The target is a 4-hydroxybenzoyl-CoA thioesterase from the Intrasporangiaceae. Its binding site took in helical surface, a stretch of strand and nearby loops.

Target sequence: MSFSYPVAVKFSEIDLAGVVFNSHYLTWCEDAKMAFLESVGYGPYWFTDHGRLGLVRHAEIDWTASLKPLDHADIRVSVDRLGTSSFSLRHEIWRRGEEPLLAATCVITYVWFDTAAGAKSELDPSFRAALEQSVGEAAPA

The starting design was a 65-residue minibinder: SEELERLIKIYEGLVKWLEKKYKELEKLLENPTEDNIIEIMIVISNIKTLEYMIKVIAERIEELQ

Every structure and outcome here was computed rather than measured. The binder's first helix lay against target G51, T115, A116 and neighbouring strand residues, while its second ran from target N22 past the strand at V56 to T48 and D49. Each design was compared with the best one so far, called the template.

The first design made the change I10→Y, and predicted affinity matched the template's. Isoleucine had rested on target G51 from the first helix, and the larger tyrosine also reached T48. Meanwhile, binder E3 came near the like charge of target D49. The extra reach brought no net gain, so isoleucine stayed.

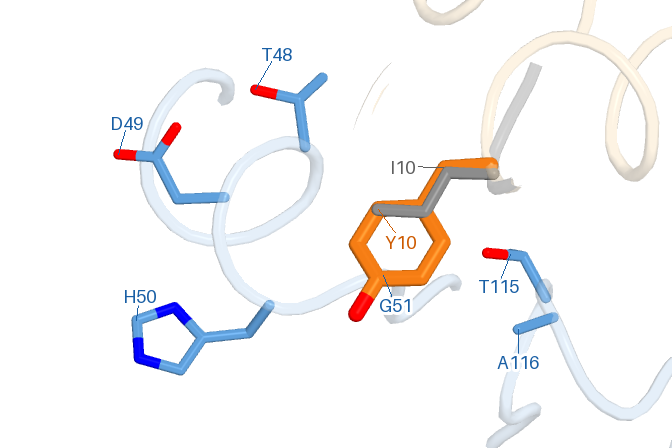
I10→Y near target T48 and G51, with the old side chain in gray, the new in orange and target residues in blue. Here and below, any dashes link polar atoms that lie close in one sampled model; some don't hold up in repeat predictions, and the text doesn't count them.

With I57→V in the second helix, the complex was likely no different in strength. Valine is one carbon shorter but still touched target T48, suggesting that the extra carbon contributed little. The template was unchanged.

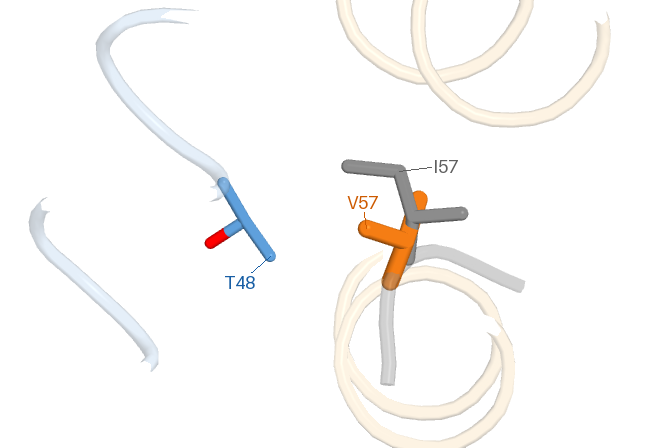
I57→V beside target T48.

Introducing M53→R left predicted binding steady. Methionine had lain against target F47 and T48. Arginine held on to F47, lost T48 and put its positive charge near target K33. Neither difference sounds helpful, yet the position tolerated them. Methionine was retained.

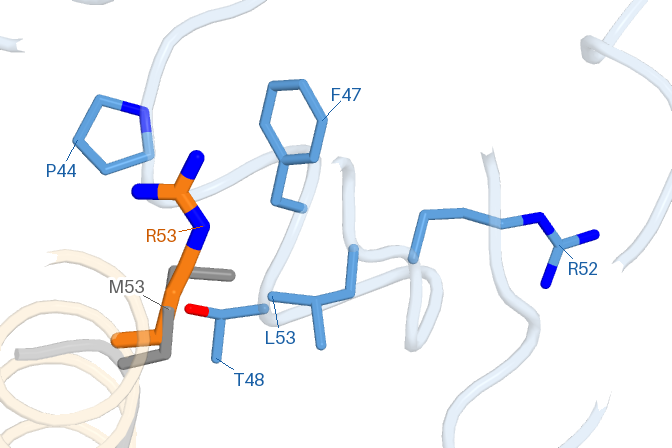
M53→R among target P44, F47, T48 and L53.

Carrying K21→A, the binder was expected to bind like the template. This first-helix lysine only grazed target L55, and alanine made no lasting contact, so there was probably little to lose. The change was not adopted.

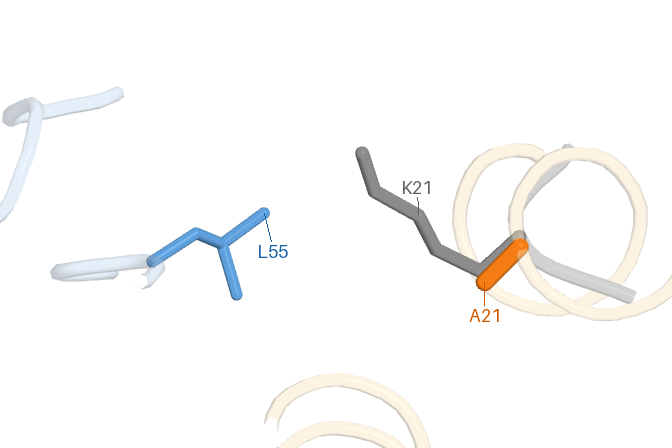
K21→A near target L55.

The M41→L variant also matched the template in predicted affinity. Methionine stretched from the second helix across target N22, S23 and L26, whereas the shorter, branched leucine met only S23. Broad coverage of this partly polar patch seemed dispensable, though the template kept its methionine.

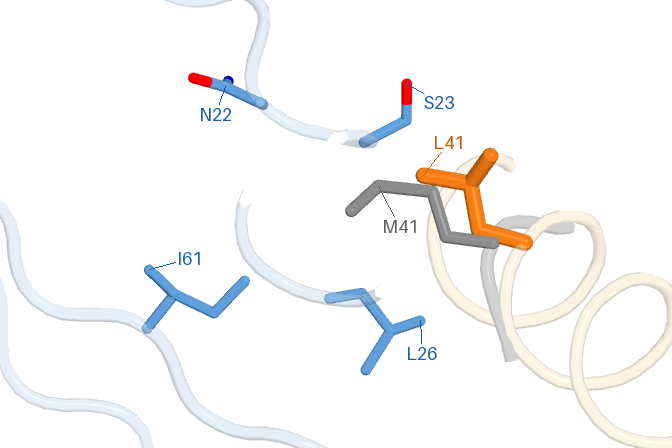
M41→L facing target N22, S23 and L26.

The complex bearing W17→I was likely tighter than the template's. Tryptophan had spread from the first helix over target L55, F113 and G118. In this model isoleucine touched only G118, and binder V56 also lost target Y45. Lost contacts do not explain a gain, although a smaller side chain may have let the helix settle more comfortably. This design became the template.

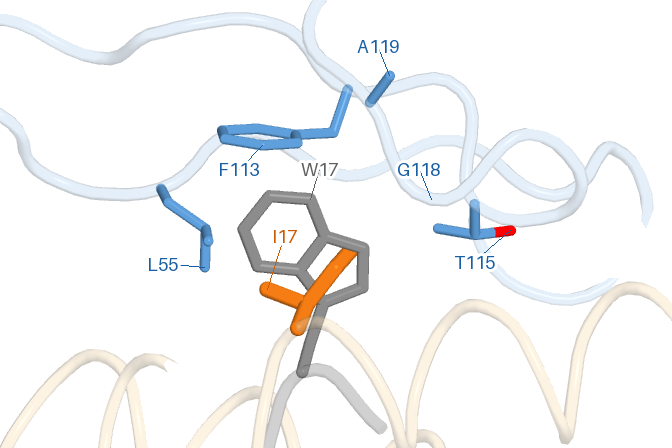
W17→I near target L55, F113 and G118.

Introducing K9→V/L14→I/I42→L/R60→S together gave looser predicted binding. On the first helix, V9 sat against target A116 and I14 kept T115. On the second, L42 added target L26 to its strand contacts, but serine could not replace the salt bridge from R60 to target D49. Binder M41 also lost target N22, and binder L50 lost target L53. The broken charge pair is a possible cause, but no change was isolated, and none was kept.

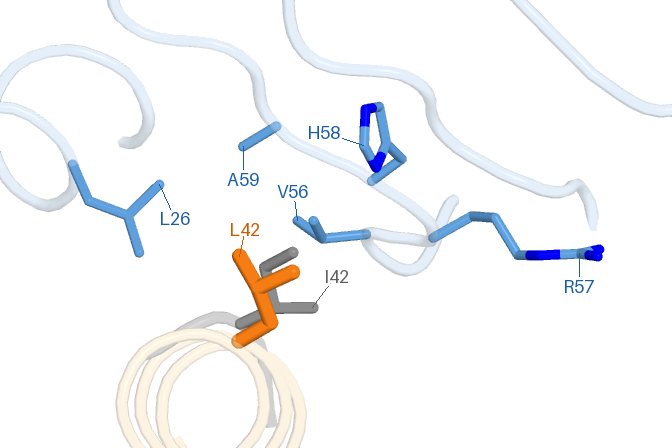
I42→L beside target L26, V56, H58 and A59.

Carrying G13→K, the binder was predicted to bind worse than the template. Glycine had lightly brushed target T115, A116 and G118, and the long lysine gained no firm contact there. Binder I10 lost target G51, though binder V56 regained target Y45. The first helix may pass too close to this loop to house a long side chain easily. Glycine stayed.

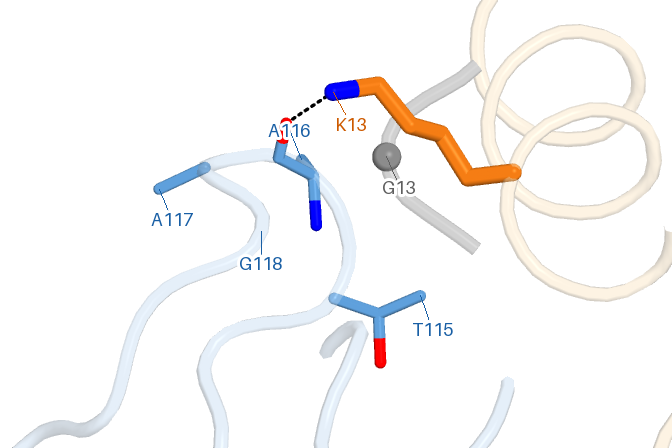
G13→K against target T115, A116 and G118.

For K9→Y/K21→E/S45→D/R60→L, predicted affinity fell far below the template's. Binder Y9 only skimmed the target loop, and E21 made no steady contact. Aspartate at binder position 45 pressed against target E30, bringing negative charges together, while leucine at 60 gave up the salt bridge to target D49. Repulsion combined with lost attraction could account for the drop, though their shares are unknown. The set was discarded.

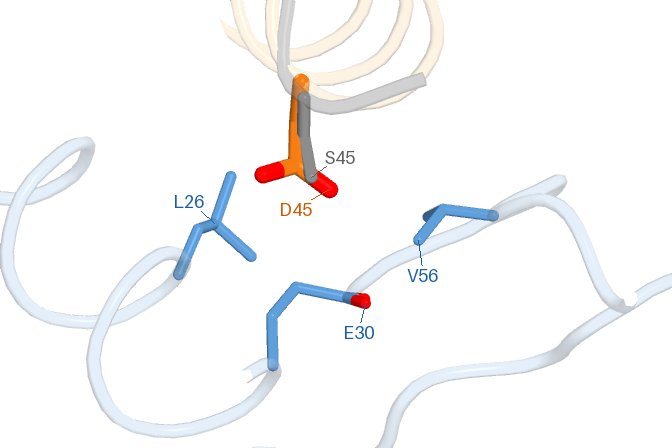
S45→D near target L26, E30 and V56.

With I38→M, the complex was likely tighter than the template's. Isoleucine on the second helix had hardly reached target A59, whereas the longer, flexible methionine settled against target I61. That hydrophobic contact plausibly explains the gain, even though binder M41 lost target L26 in this model. The change joined the template.

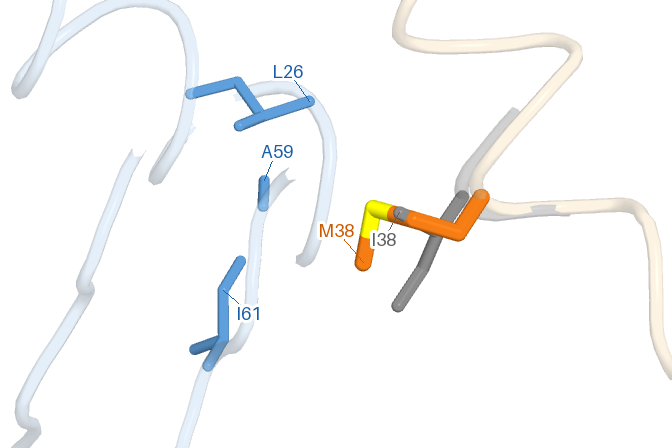
I38→M near target A59 and I61.

Introducing R6→I/I42→Q/N46→H/L50→F made predicted binding far looser, and the binder could not be placed reliably. In the template, R6 hydrogen-bonded to the backbone of target D49, and N46 to the backbone of target V56. Binder I42 covered target V56, H58 and A59, and binder L50 lay on target L53 and L55. The design thus disturbed both polar anchors and hydrophobic packing, leaving no way to assign blame. The template stood.

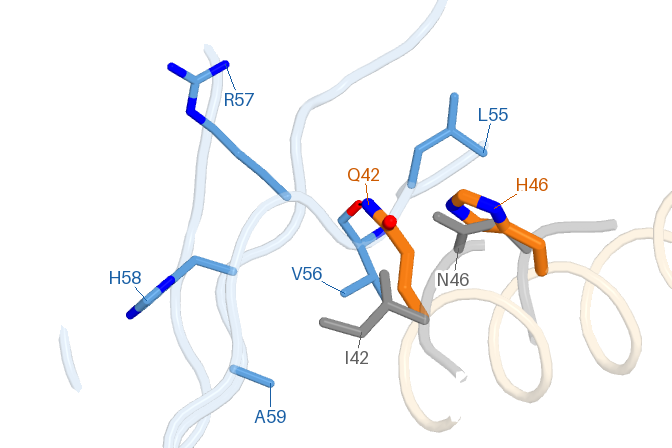
I42→Q and N46→H along the target strand from L55 to A59.

Carrying I10→H/I17→Y/I37→L/N46→Y, the binder was expected to bind far worse, again with no trustworthy placement. Binder I10 had touched target G51 and A116, I17 had met F113 and G118, and I37 had rested on V19. Like the previous design, this one replaced binder N46 with a ring. That hints that its small amide suited the exposed strand backbone, but N46 was never changed alone. Nothing was carried forward.

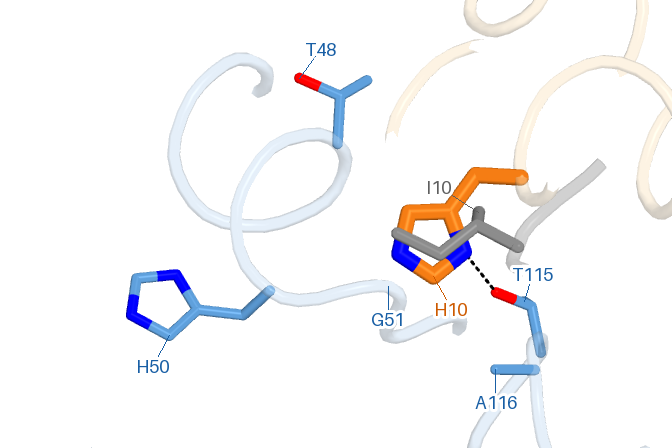
I10→H near target G51, T115 and A116.

The S45→T/M53→F/V56→M/I57→T variant, altered entirely on the second helix, had higher predicted affinity than the template. Binder T45 met target E30 without adding a charge, where serine had made no steady contact. Binder F53 kept target T48 and L53 and added M34, P44 and F47, a hydrophobic group well suited to an aromatic ring. Binder M56 extended from target T48 to P44 and Y45, while T57, like the isoleucine before it, only brushed T48. Fuller packing is a reasonable explanation, but the credit belongs to the set, which became the template.

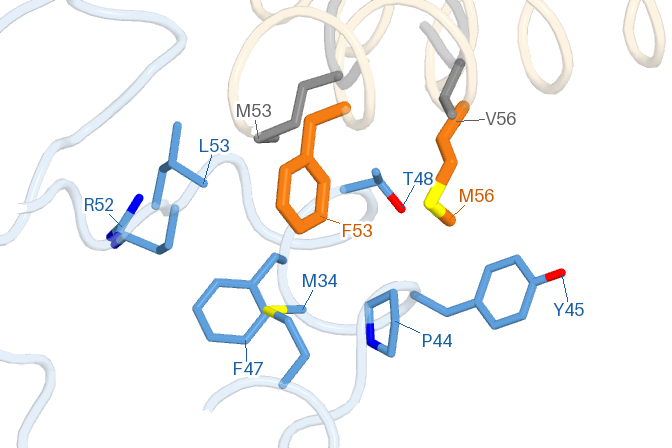
M53→F and V56→M among target M34, P44, Y45, F47, T48 and L53.

The complex bearing M41→T was likely as tight as the template's. Threonine kept target S23 and L26 but let go of N22. Together with the earlier leucine, this suggested a permissive position. Methionine remained.

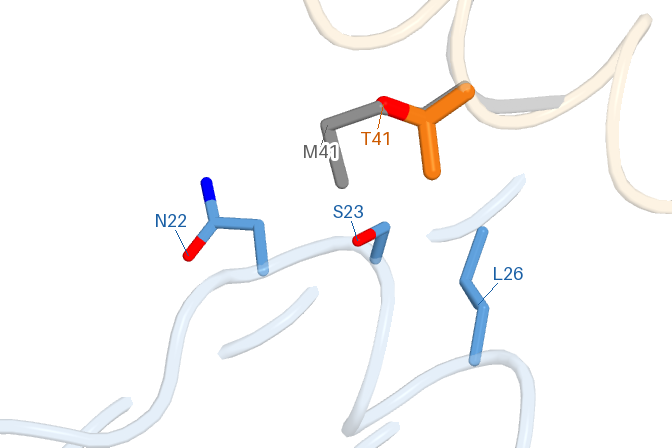
M41→T facing target N22, S23 and L26.

Introducing I10→V kept predicted binding steady. Valine still rested on target G51. Elsewhere, binder T49 traded packing on target L55 for a hydrogen bond to E30, binder R60 reached target Y45, and binder I17 lost target F113. These shifts apparently balanced out, and the template was left alone.

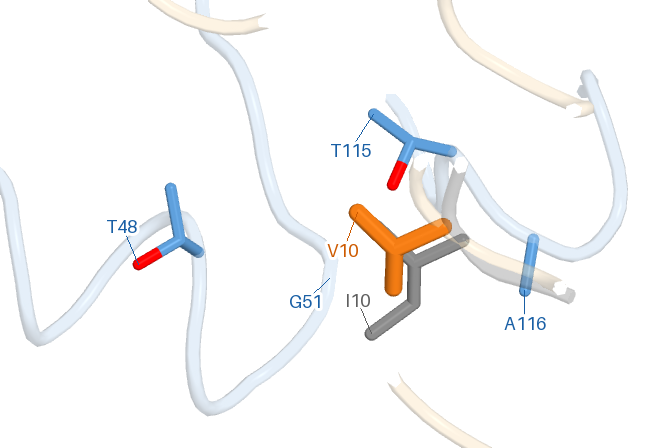
I10→V near target T48, G51 and A116.

Carrying R60→W, the binder was predicted to bind like the template. Tryptophan gave up the salt bridge to target D49 but lay across Y45, T48 and D49. Binder R6 then formed its own salt bridge with D49, and binder T49 gained a hydrogen bond to target E30 and packing on L53. Arginine at 60 was therefore replaceable, perhaps because these contacts compensated, but it stayed in the template.

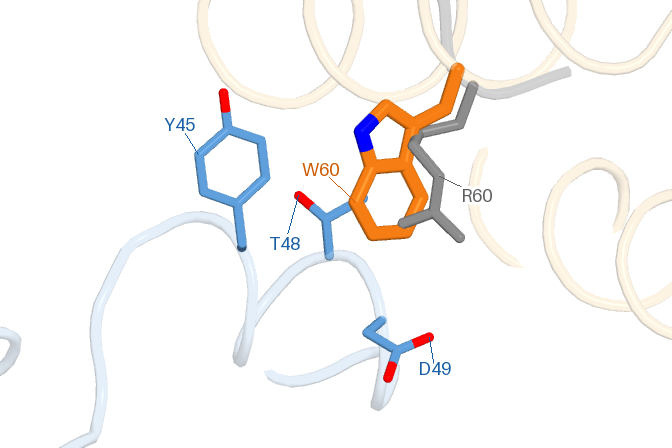
R60→W beside target Y45, T48 and D49.

With G13→M/I17→F/L50→P/M56→A, predicted affinity decreased relative to the template. Binder M13 gained packing on target T115 and A116, and F17 exchanged target G118 for L55 while keeping F113. On the second helix, P50 lost target L55 and scarcely met L53, and A56 lost target P44 and Y45. Proline also tends to disrupt a helix, since it lacks a backbone amide hydrogen. Those losses may have outweighed the new contacts, though the causes could not be separated. The set was dropped.

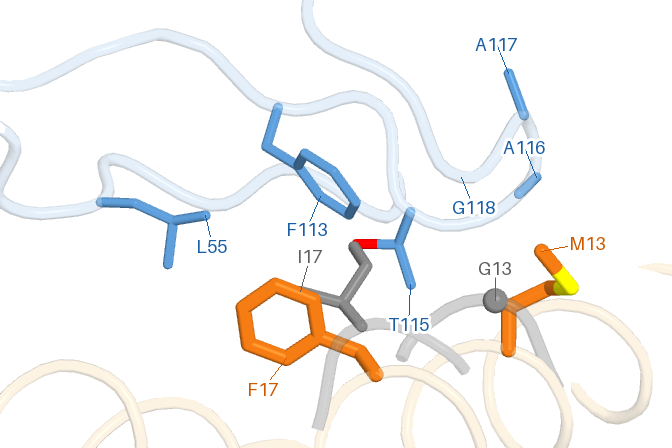
I17→F and G13→M near target L55, F113, T115 and A116.

The complex bearing T45→N was likely no different from the template's. Threonine had leaned on target E30, and asparagine added a hydrogen bond to it along with contact to L26. A new hydrogen bond need not pay off, since both partners must give up bonds to water. Threonine was kept.

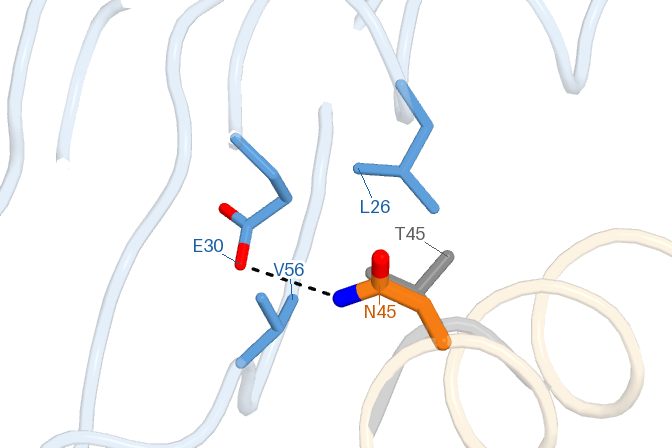
T45→N near target L26 and E30.

The best design overall combined W17→I/I38→M/S45→T/M53→F/V56→M/I57→T. It was predicted to bind far better than the starting design, with a confidently modelled interface.

Final sequence: SEELERLIKIYEGLVKILEKKYKELEKLLENPTEDNIMEIMIVITNIKTLEYFIKMTAERIEELQ

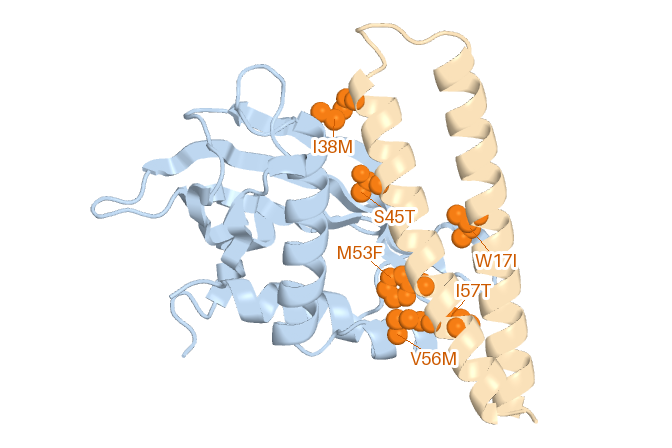
The whole final complex, with the target in pale blue, the binder in pale orange and side chains that differ from the start as orange spheres.

For this target, the predictions favor a second helix that lays hydrophobic side chains along the site. Binder F53 faced the patch formed by target M34, P44, F47 and L53, with binder M56 beside it on target P44 and Y45, although their benefit was seen only as part of a set. Binder I42 and L50 covered the target strand on either side of N46, whose amide bonded to its backbone. These look worth preserving, though they were only changed in groups. Methionine was preferred to isoleucine at binder position 38, even if its contact with target I61 did not persist in the final model.

On the first helix, the predictions favor modest size near target F113 and the T115–A116 loop: isoleucine over tryptophan at binder position 17, and glycine over lysine at 13. Binder position 45 accepted neutral polar side chains opposite target E30, and position 60 accepted either an arginine paired with target D49 or a tryptophan lying over it. Binder positions 10, 21, 41 and 57 tolerated the single changes tried. The choices to avoid, on the weaker evidence of combined changes, are a negative charge facing target E30, a ring in place of binder N46, proline in the second helix, and a side chain at binder position 60 that loses touch with the target.